# Substitutions in a minibinder against Rosoideae profilin

The binder covered a surface of Rosoideae profilin, an actin-binding protein, made up of one face of a helix, neighboring strands and a loop bearing a tryptophan. It was a 76-residue minibinder that met this surface with its first and third helices.

Target sequence: MSIPPTWDMYVEEYLMKIENSRQLKAGAIIGPGAYIWAQTDEFPTFKEAEMTSIMREFRDPGTLESLSFGGKTYMEIQHVGDSVIRARIPDSNSGITIAKTWTIHLIGLYDQTPKECSQIVENLGIYIKGKGH

Starting binder sequence: NPKEEKDEIYKEFAIELIETLANLIKFAVEKGDIEKAKKLIESYKKALEAFKKYKDDPEKAYKETSKIFQEWLKSQ

Co-folded model of the target and the binder:
Amino acid sequence: MSIPPTWDMYVEEYLMKIENSRQLKAGAIIGPGAYIWAQTDEFPTFKEAEMTSIMREFRDPGTLESLSFGGKTYMEIQHVGDSVIRARIPDSNSGITIAKTWTIHLIGLYDQTPKECSQIVENLGIYIKGKGH
Amino acid sequence: NPKEEKDEIYKEFAIELIETLANLIKFAVEKGDIEKAKKLIESYKKALEAFKKYKDDPEKAYKETSKIFQEWLKSQ
């Protein structure tokens, strides 16, 4: 019998401490109603309106020209299926990846290796969804 | 209008809470967990009724749907 991971463990262990990849800058698990279930110390303060804008973009892809989150503006919004949004700051390695599951938005922020960092967020989102979240 | 913007945010979150319950019902049914599905359906009905009852008070609709979701979550 194993002890189920806590939300803090999903963020600190499964998201931030990936042994074979470059680490994200910050991460969070946001529950319904914009409740923060877990976050790293470095995760920025964000507005509720920024979360509703993300929710609308998942619902109606292609409605946002830019994605504002945590004091930064991300461009080049890309959808991967119906459950992942990626966006980037142009001419940089900085980006955001948001994986939506049954219950949460898993958010990762990175300043390096955008492809690898985005994949870490996306893979953990799939794992959490498979667990019923 | 800041008040209208705030009310729209509350409405969106209340809808998200209800949609989350619907997603959880779908997952419970797919797993064949009938008892979990029944409890979730009761929570879902309560959340829908709260949303309808407080249609003209989005903040209260949000608070009541949040309460219903948190009670379900604690019961897990």
């Amino acid at each position: 019998m194993s002890i189920p991971p806590t939300w803090d463990m999903y963020v600190e262990e499964y998201l931030m401490k990936i042994e074979n990849s470059r680490q994200l800058k910050a991460g969070a698990i946001i529950g319904p109603g914009a409740y923060i279930w877990a976050q790293t110390d470095e995760f920025p303060t964000f507005k509720e309106a920024e979360m509703t804008s993300i929710m609308r973009e998942f619902r109606d892809p292609g409605t946002l020209e830019s994605l504002s989150f945590g004091g930064k503006t991300y461009m080049e919004i890309q959808h991967v299926g119906d459950s992942v949004i990626r966006a980037r700051i142009p001419d940089s390695n900085s980006g955001i990846t948001i994986a939506k599951t049954w219950t949460i938005h898993l958010i990762g922020l990175y300043d390096q290796t955008p492809k690898e960092c985005s994949q870490i967020v996306e893979n953990l989102g799939i794992y959490i969804k498979g667990k019923g979240h | 209008n800041p008040k209208e913007e705030k009310d729209e945010i509350y409405k969106e979150f209340a809808i998200e809470l209800i949609e989350t319950l619907a997603n959880l019902i779908k997952f419970a049914v797919e797993k064949g967990d009938i008892e979990k599905a029944k409890k979730l359906i009761e929570s879902y009905k309560k959340a829908l009724e709260a949303f309808k009852k407080y249609k003209d008070d989005p903040e209260k609709a949000y608070k009541e749907t949040s309460k219903i979701f948190q009670e379900w979550l604690k019961s897990q």

Every effect described here rests on how a predicted interface was rated, so structures and outcomes alike were computed, not measured. Each variant was built from and compared with the working design, the best one so far, and its substitutions were carried forward only where stated.

1. The first variant combined F13L, F27Q and L73E. Binder F13 had rested against target G33, A34, E48, T52 and M55, F27 against target W102, K131 and G132, and L73 against target W37. The set was expected to reduce affinity greatly. The binder could not be placed reliably, leaving no contacts to interpret, though making two hydrophobic contact residues polar may have been costly.

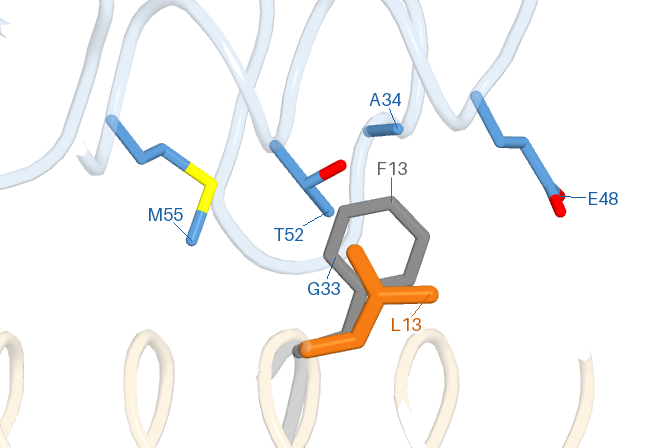
F13L overlaid on the earlier pose, with the old side chain gray, the new one orange, and target G33, A34, E48, T52 and M55 blue. Each close-up shows one of several predicted models, with close polar atoms joined by dashes; the text counts only contacts that most of the models share.

2. F13L and F27M replaced the same two phenylalanines, one beside the target's helix and the other at its W102 loop. This pair was expected to enhance affinity, and the variant became the working design. L13 touched target G33, E48 and T52, while M27 lay against W102 and G132. Slimmer hydrophobic side chains apparently sufficed, but neither substitution could be credited alone.

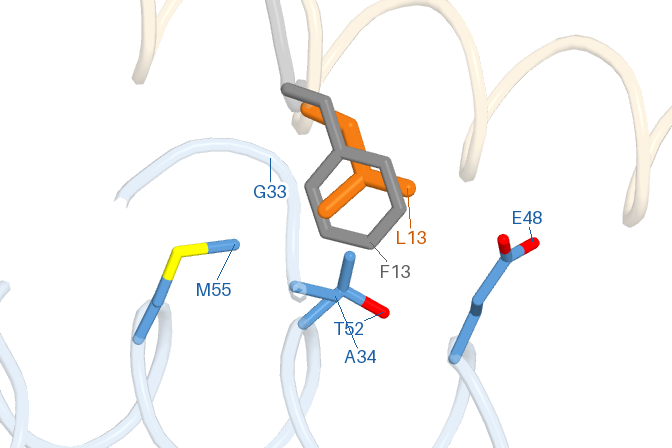
F13L beside target G33, A34, E48, T52 and M55.

3. Next came E16D, N23L and M27K. E16 had touched target P32 and M55 and hydrogen-bonded to the G33 backbone, N23 had bonded to the target's W102 backbone, and M27 had covered W102 and G132. A large reduction in affinity was expected. D16 lost P32, L23 touched W102 without the bond, and K27 kept both neighbors. Aspartate may have been too short, although the three effects were not separable.

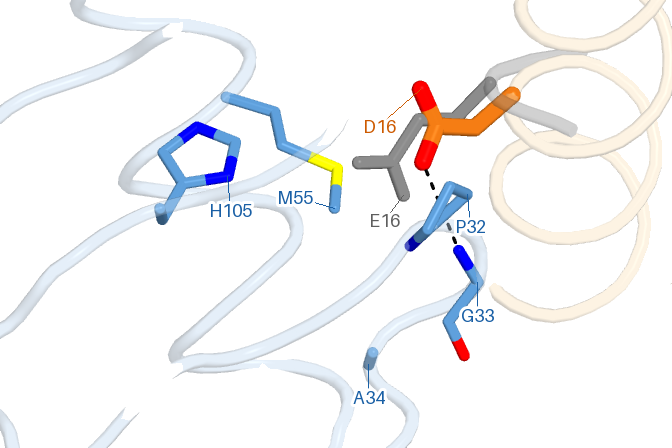
E16D with target P32, G33, M55 and H105.

4. I9Q changed a residue lying on target E48 and A49, and K26M one with no lasting target contact. Together they were expected to reduce affinity sharply. Q9 retained only A49, and M26 stayed off the target. The target's helix probably favored a nonpolar partner here, and a new salt bridge from binder E19 to target R59 did not compensate.

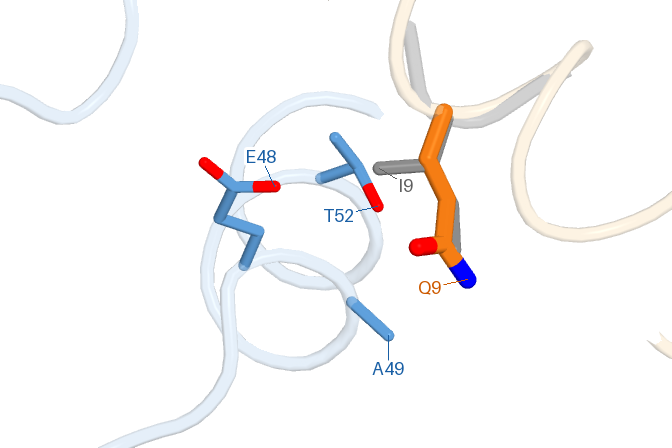
I9Q facing target E48, A49 and T52.

5. On the binder's third helix, Y62H was paired with F69Y. Y62 had touched target G33 and Y35 and bonded to the G33 backbone, while F69 had met P32 and W37. Expected affinity fell steeply. Both new rings kept those contacts, which therefore did not explain the result. Indirect losses may have mattered, including the bond from binder S66 to target Y35 and the salt bridge from binder E12 to target R59.

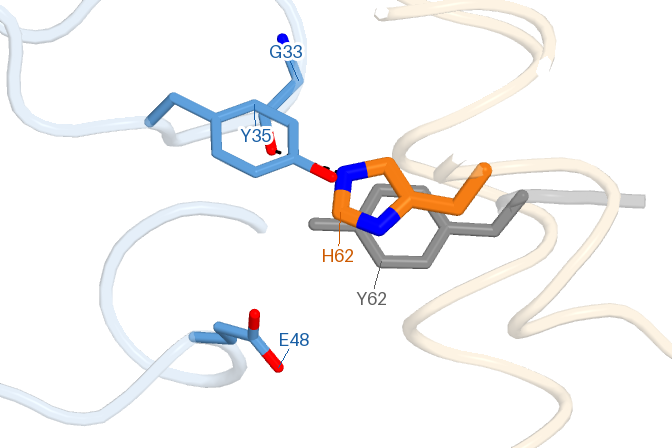
Y62H near target G33, Y35 and E48.

6. L13F, L17F and M27R were introduced together. L13 had contacted target G33, E48 and T52, L17 target P32 and G33, and M27 target W102 and G132. Affinity was expected to stay about the same, and the working design was retained. F13 added target A34 and M55, F17 added Y35, and R27 bonded to the G130 backbone. Binder Y62 lost its hold on G33, perhaps offsetting these gains.

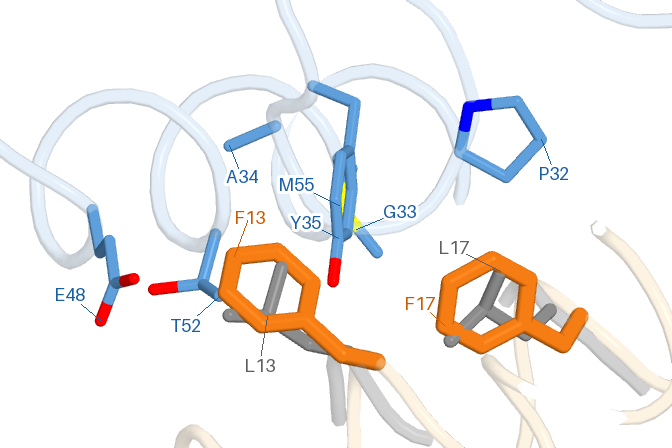
L13F and L17F among target P32, G33, Y35, E48 and M55.

7. N23D and K26D placed two acids on the binder's first helix. N23 had leaned on target W102 and bonded to its backbone, whereas K26 had no regular partner. The pair was expected to reduce affinity substantially. D23 left W102 for a salt bridge with target R59, which lost its bridge to binder E12, and D26 remained unengaged. The new acid may simply have competed for an occupied arginine.

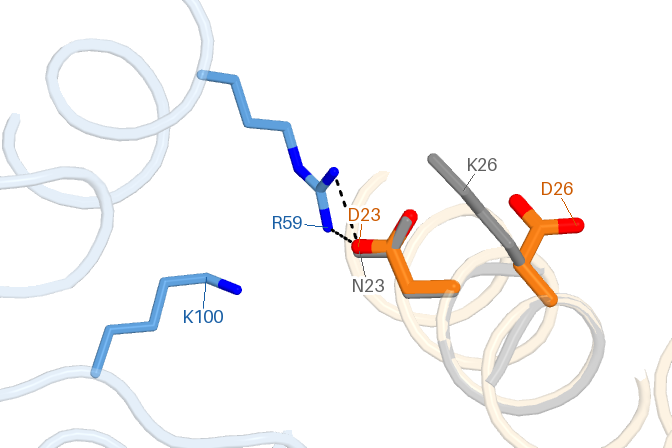
N23D and K26D with target R59 and K100, the old binder overlaid on the new pose.

8. This variant carried N23L, M27L and K55P. N23 and M27 had both touched target W102, with M27 also reaching G132, while K55 sat in a binder loop without stable target contact. The expected outcome was much lower affinity. Both leucines touched only W102, and binder Y62 lost target Y35. Shorter reach at position 27 or a loop constrained by proline could have been responsible.

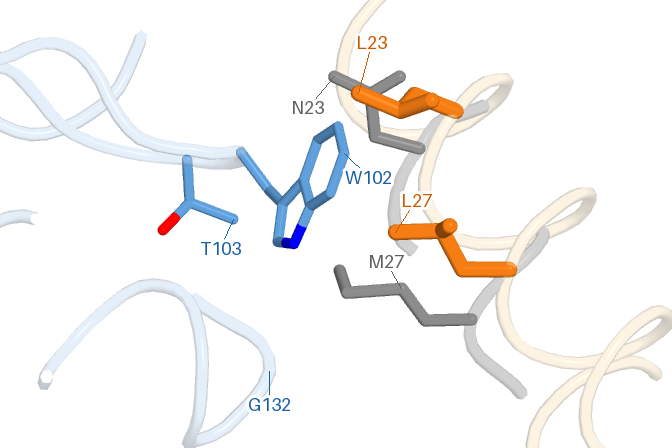
M27L and N23L beside target W102, T103 and G132.

9. E16T and Y62H altered the two residues that hydrogen-bonded to the target's G33 backbone. They were expected to reduce affinity by a wide margin. Both bonds survived, but T16 lost target P32 and M55, H62 lost Y35, and binder N23 came away from W102. The backbone bonds seemed insufficient without the surrounding packing.

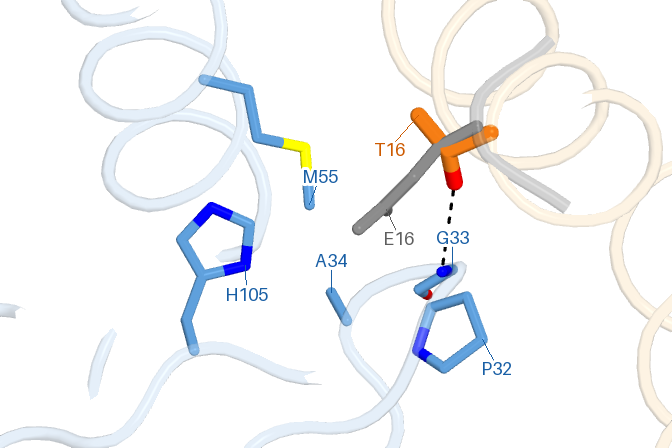
E16T near target P32, G33, M55 and H105.

10. M27K replaced the methionine on target W102 and G132, and K31A shortened a side chain lacking persistent target contact. Affinity was expected to drop considerably. K27 touched only W102, and A31 made no lasting contact. Binder E12 lost its bridge to target R59, and N23 its backbone bond. Lysine may have fitted the loop less well than methionine, though K31A could have contributed.

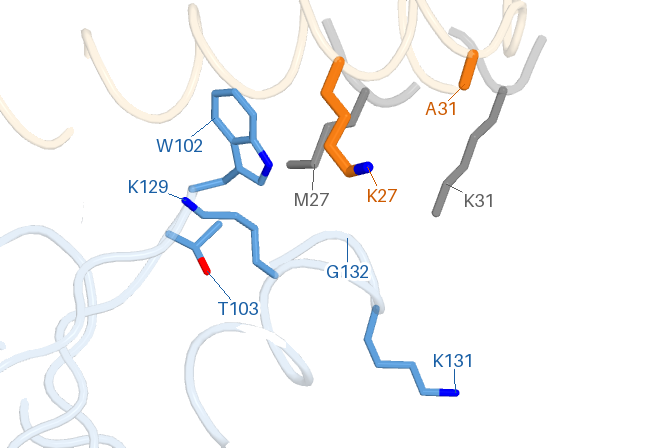
M27K and K31A with target W102, T103, K131 and G132.

11. N23L, Y62W and S66G involved both contact helices. N23 had hydrogen-bonded to the target's W102 backbone, Y62 to its G33 backbone, and S66 to its Y35. The combination was expected to enhance affinity and became the working design. W62 kept the G33 bond and touched Y35 and E48, L23 lay on W102, and G66 only grazed Y35. Glycine may have made room for the larger ring, but no substitution was tested alone.

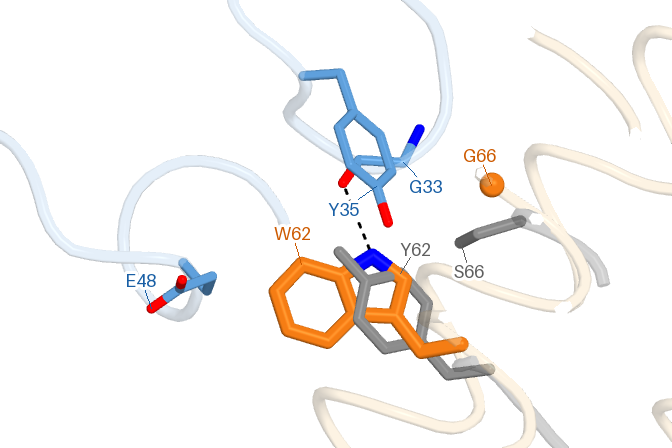
Y62W and S66G beside target G33, Y35 and E48.

12. E12D came with L24F and F69L. E12 had touched target T52 and formed salt bridges with R56 and R59, L24 had met target T103, and F69 target P32 and W37. Greatly reduced affinity was expected. The binder shifted, with D12 holding only R59, F24 adding W102 and L69 losing W37. Shortening positions 12 and 69 plausibly kept each from spanning its partners.

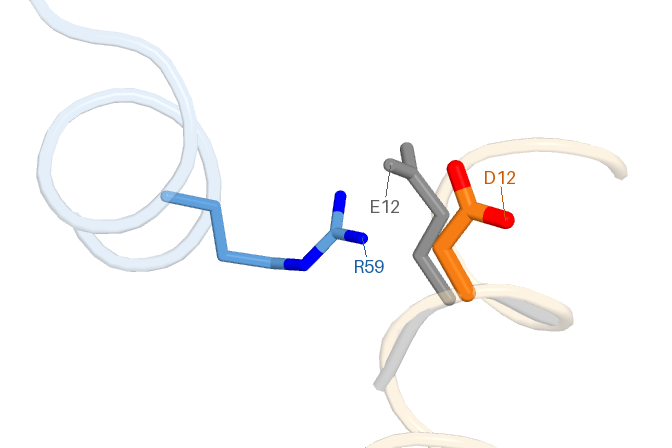
E12D and target R59, the old binder overlaid on the new pose.

13. The substitutions were E12W, T20Y and K63I. E12 had paired with target R56 and R59, T20 had sat against target P32 and T103, and K63 had just brushed Y35. These changes were expected to reduce affinity. The binder adopted a different pose, with W12 on target F58, R59 and K100, Y20 on W102, and I63 on G33 and Y35. Lost salt bridges and added bulk probably disfavored the earlier arrangement.

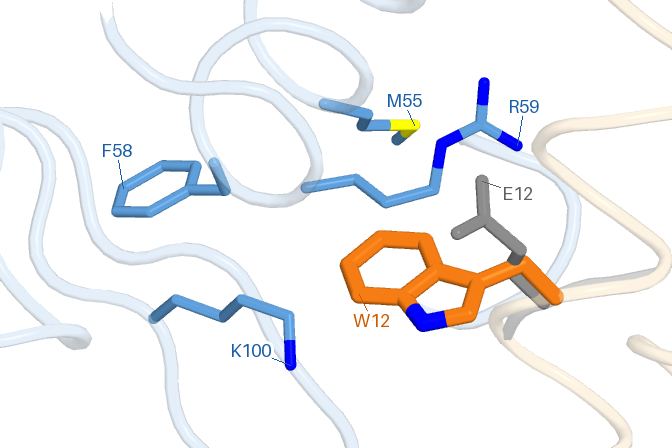
E12W with target M55, F58, R59 and K100, the old binder overlaid on the new pose.

14. L13H and T20H put histidines where L13 had touched target G33, A34, E48 and T52, and T20 target P32 and T103. A large loss of affinity was expected. In a shifted pose, H13 touched only M55, while H20 met W102 and T103 and bonded to the G132 backbone. The polar rings seemed poorly suited to the original sites.

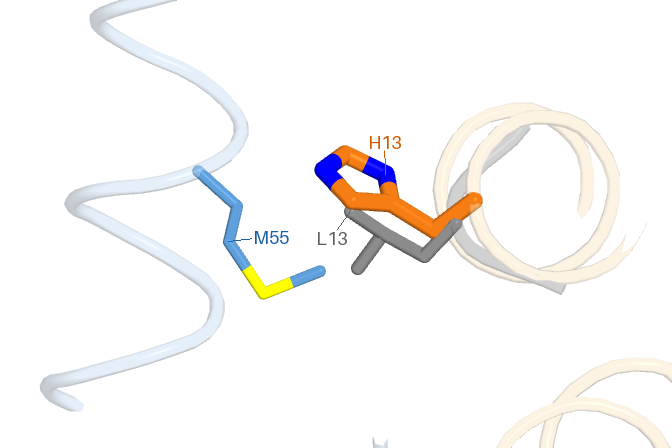
L13H and target M55, the old binder overlaid on the new pose.

15. L13V and T20F changed the same two residues, one between target G33 and the helix, the other beside P32 and T103. They were expected to reduce affinity severely. No dependable pose emerged, so contacts offered no explanation. All three variants with a ring at position 20 fared poorly, suggesting limited room, although each carried other substitutions.

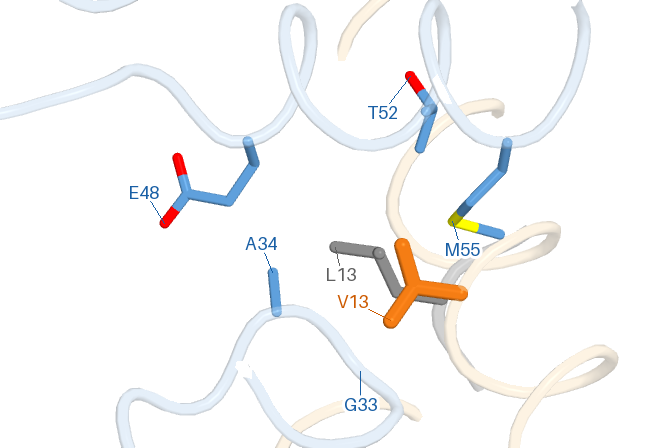
L13V overlaid on the earlier pose, with target G33, A34, E48, T52 and M55.

16. L13Y accompanied W62N. L13 had contacted target G33, A34, E48 and T52, and W62 target G33, Y35 and E48. The variant was expected to reduce affinity. Y13 gained M55 and a bond to the E48 backbone but lost T52, while N62 engaged only Y35, with new hydrogen bonds. Binder E16 lost target P32 and M55. The added polar contacts apparently did not repay the lost packing.

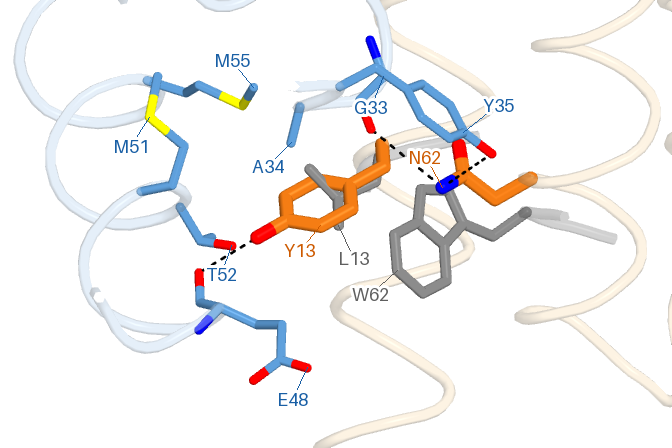
L13Y and W62N among target G33, Y35, E48, T52 and M55.

The best design was variant 11, which carried F13L, N23L, F27M, Y62W and S66G relative to the start. Its interface was predicted with confidence, and its expected affinity was far higher than that of the starting binder.

Final binder sequence: NPKEEKDEIYKELAIELIETLALLIKMAVEKGDIEKAKKLIESYKKALEAFKKYKDDPEKAWKETGKIFQEWLKSQ

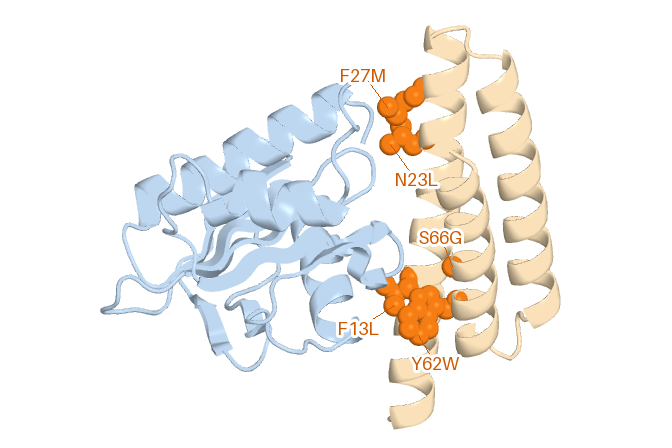
The final complex, with the target pale blue, the binder pale orange and side chains that differ from the start as orange spheres.

For this target, the predictions favored a largely hydrophobic stripe on the binder's first helix: I9 on target E48 and A49, L13 between G33 and the target's helix, L17 on P32 and G33, and L23, L24 and M27 along W102, T103 and G132. Two long acids complemented it, with binder E12 bridging target R56 and R59, and binder E16 bonding to the G33 backbone while touching P32 and M55. A small residue such as threonine suited position 20. On the third helix, the predictions favored large aromatics, with W62 (accompanied by G66) on target G33, Y35 and E48, and F69 on P32 and W37. Binder Q70 and L73 also engaged W37.

Because substitutions always came in groups, the preferences at single positions remained inferences. With that limit, the predictions argued against shortening binder positions 12 and 16, placing rings at 20, shrinking the aromatics at 62 and 69, putting an acid at 23, or making 9 and 73 polar. They generally favored preserving the packing around target P32, G33 and Y35 over gaining an extra hydrogen bond or salt bridge.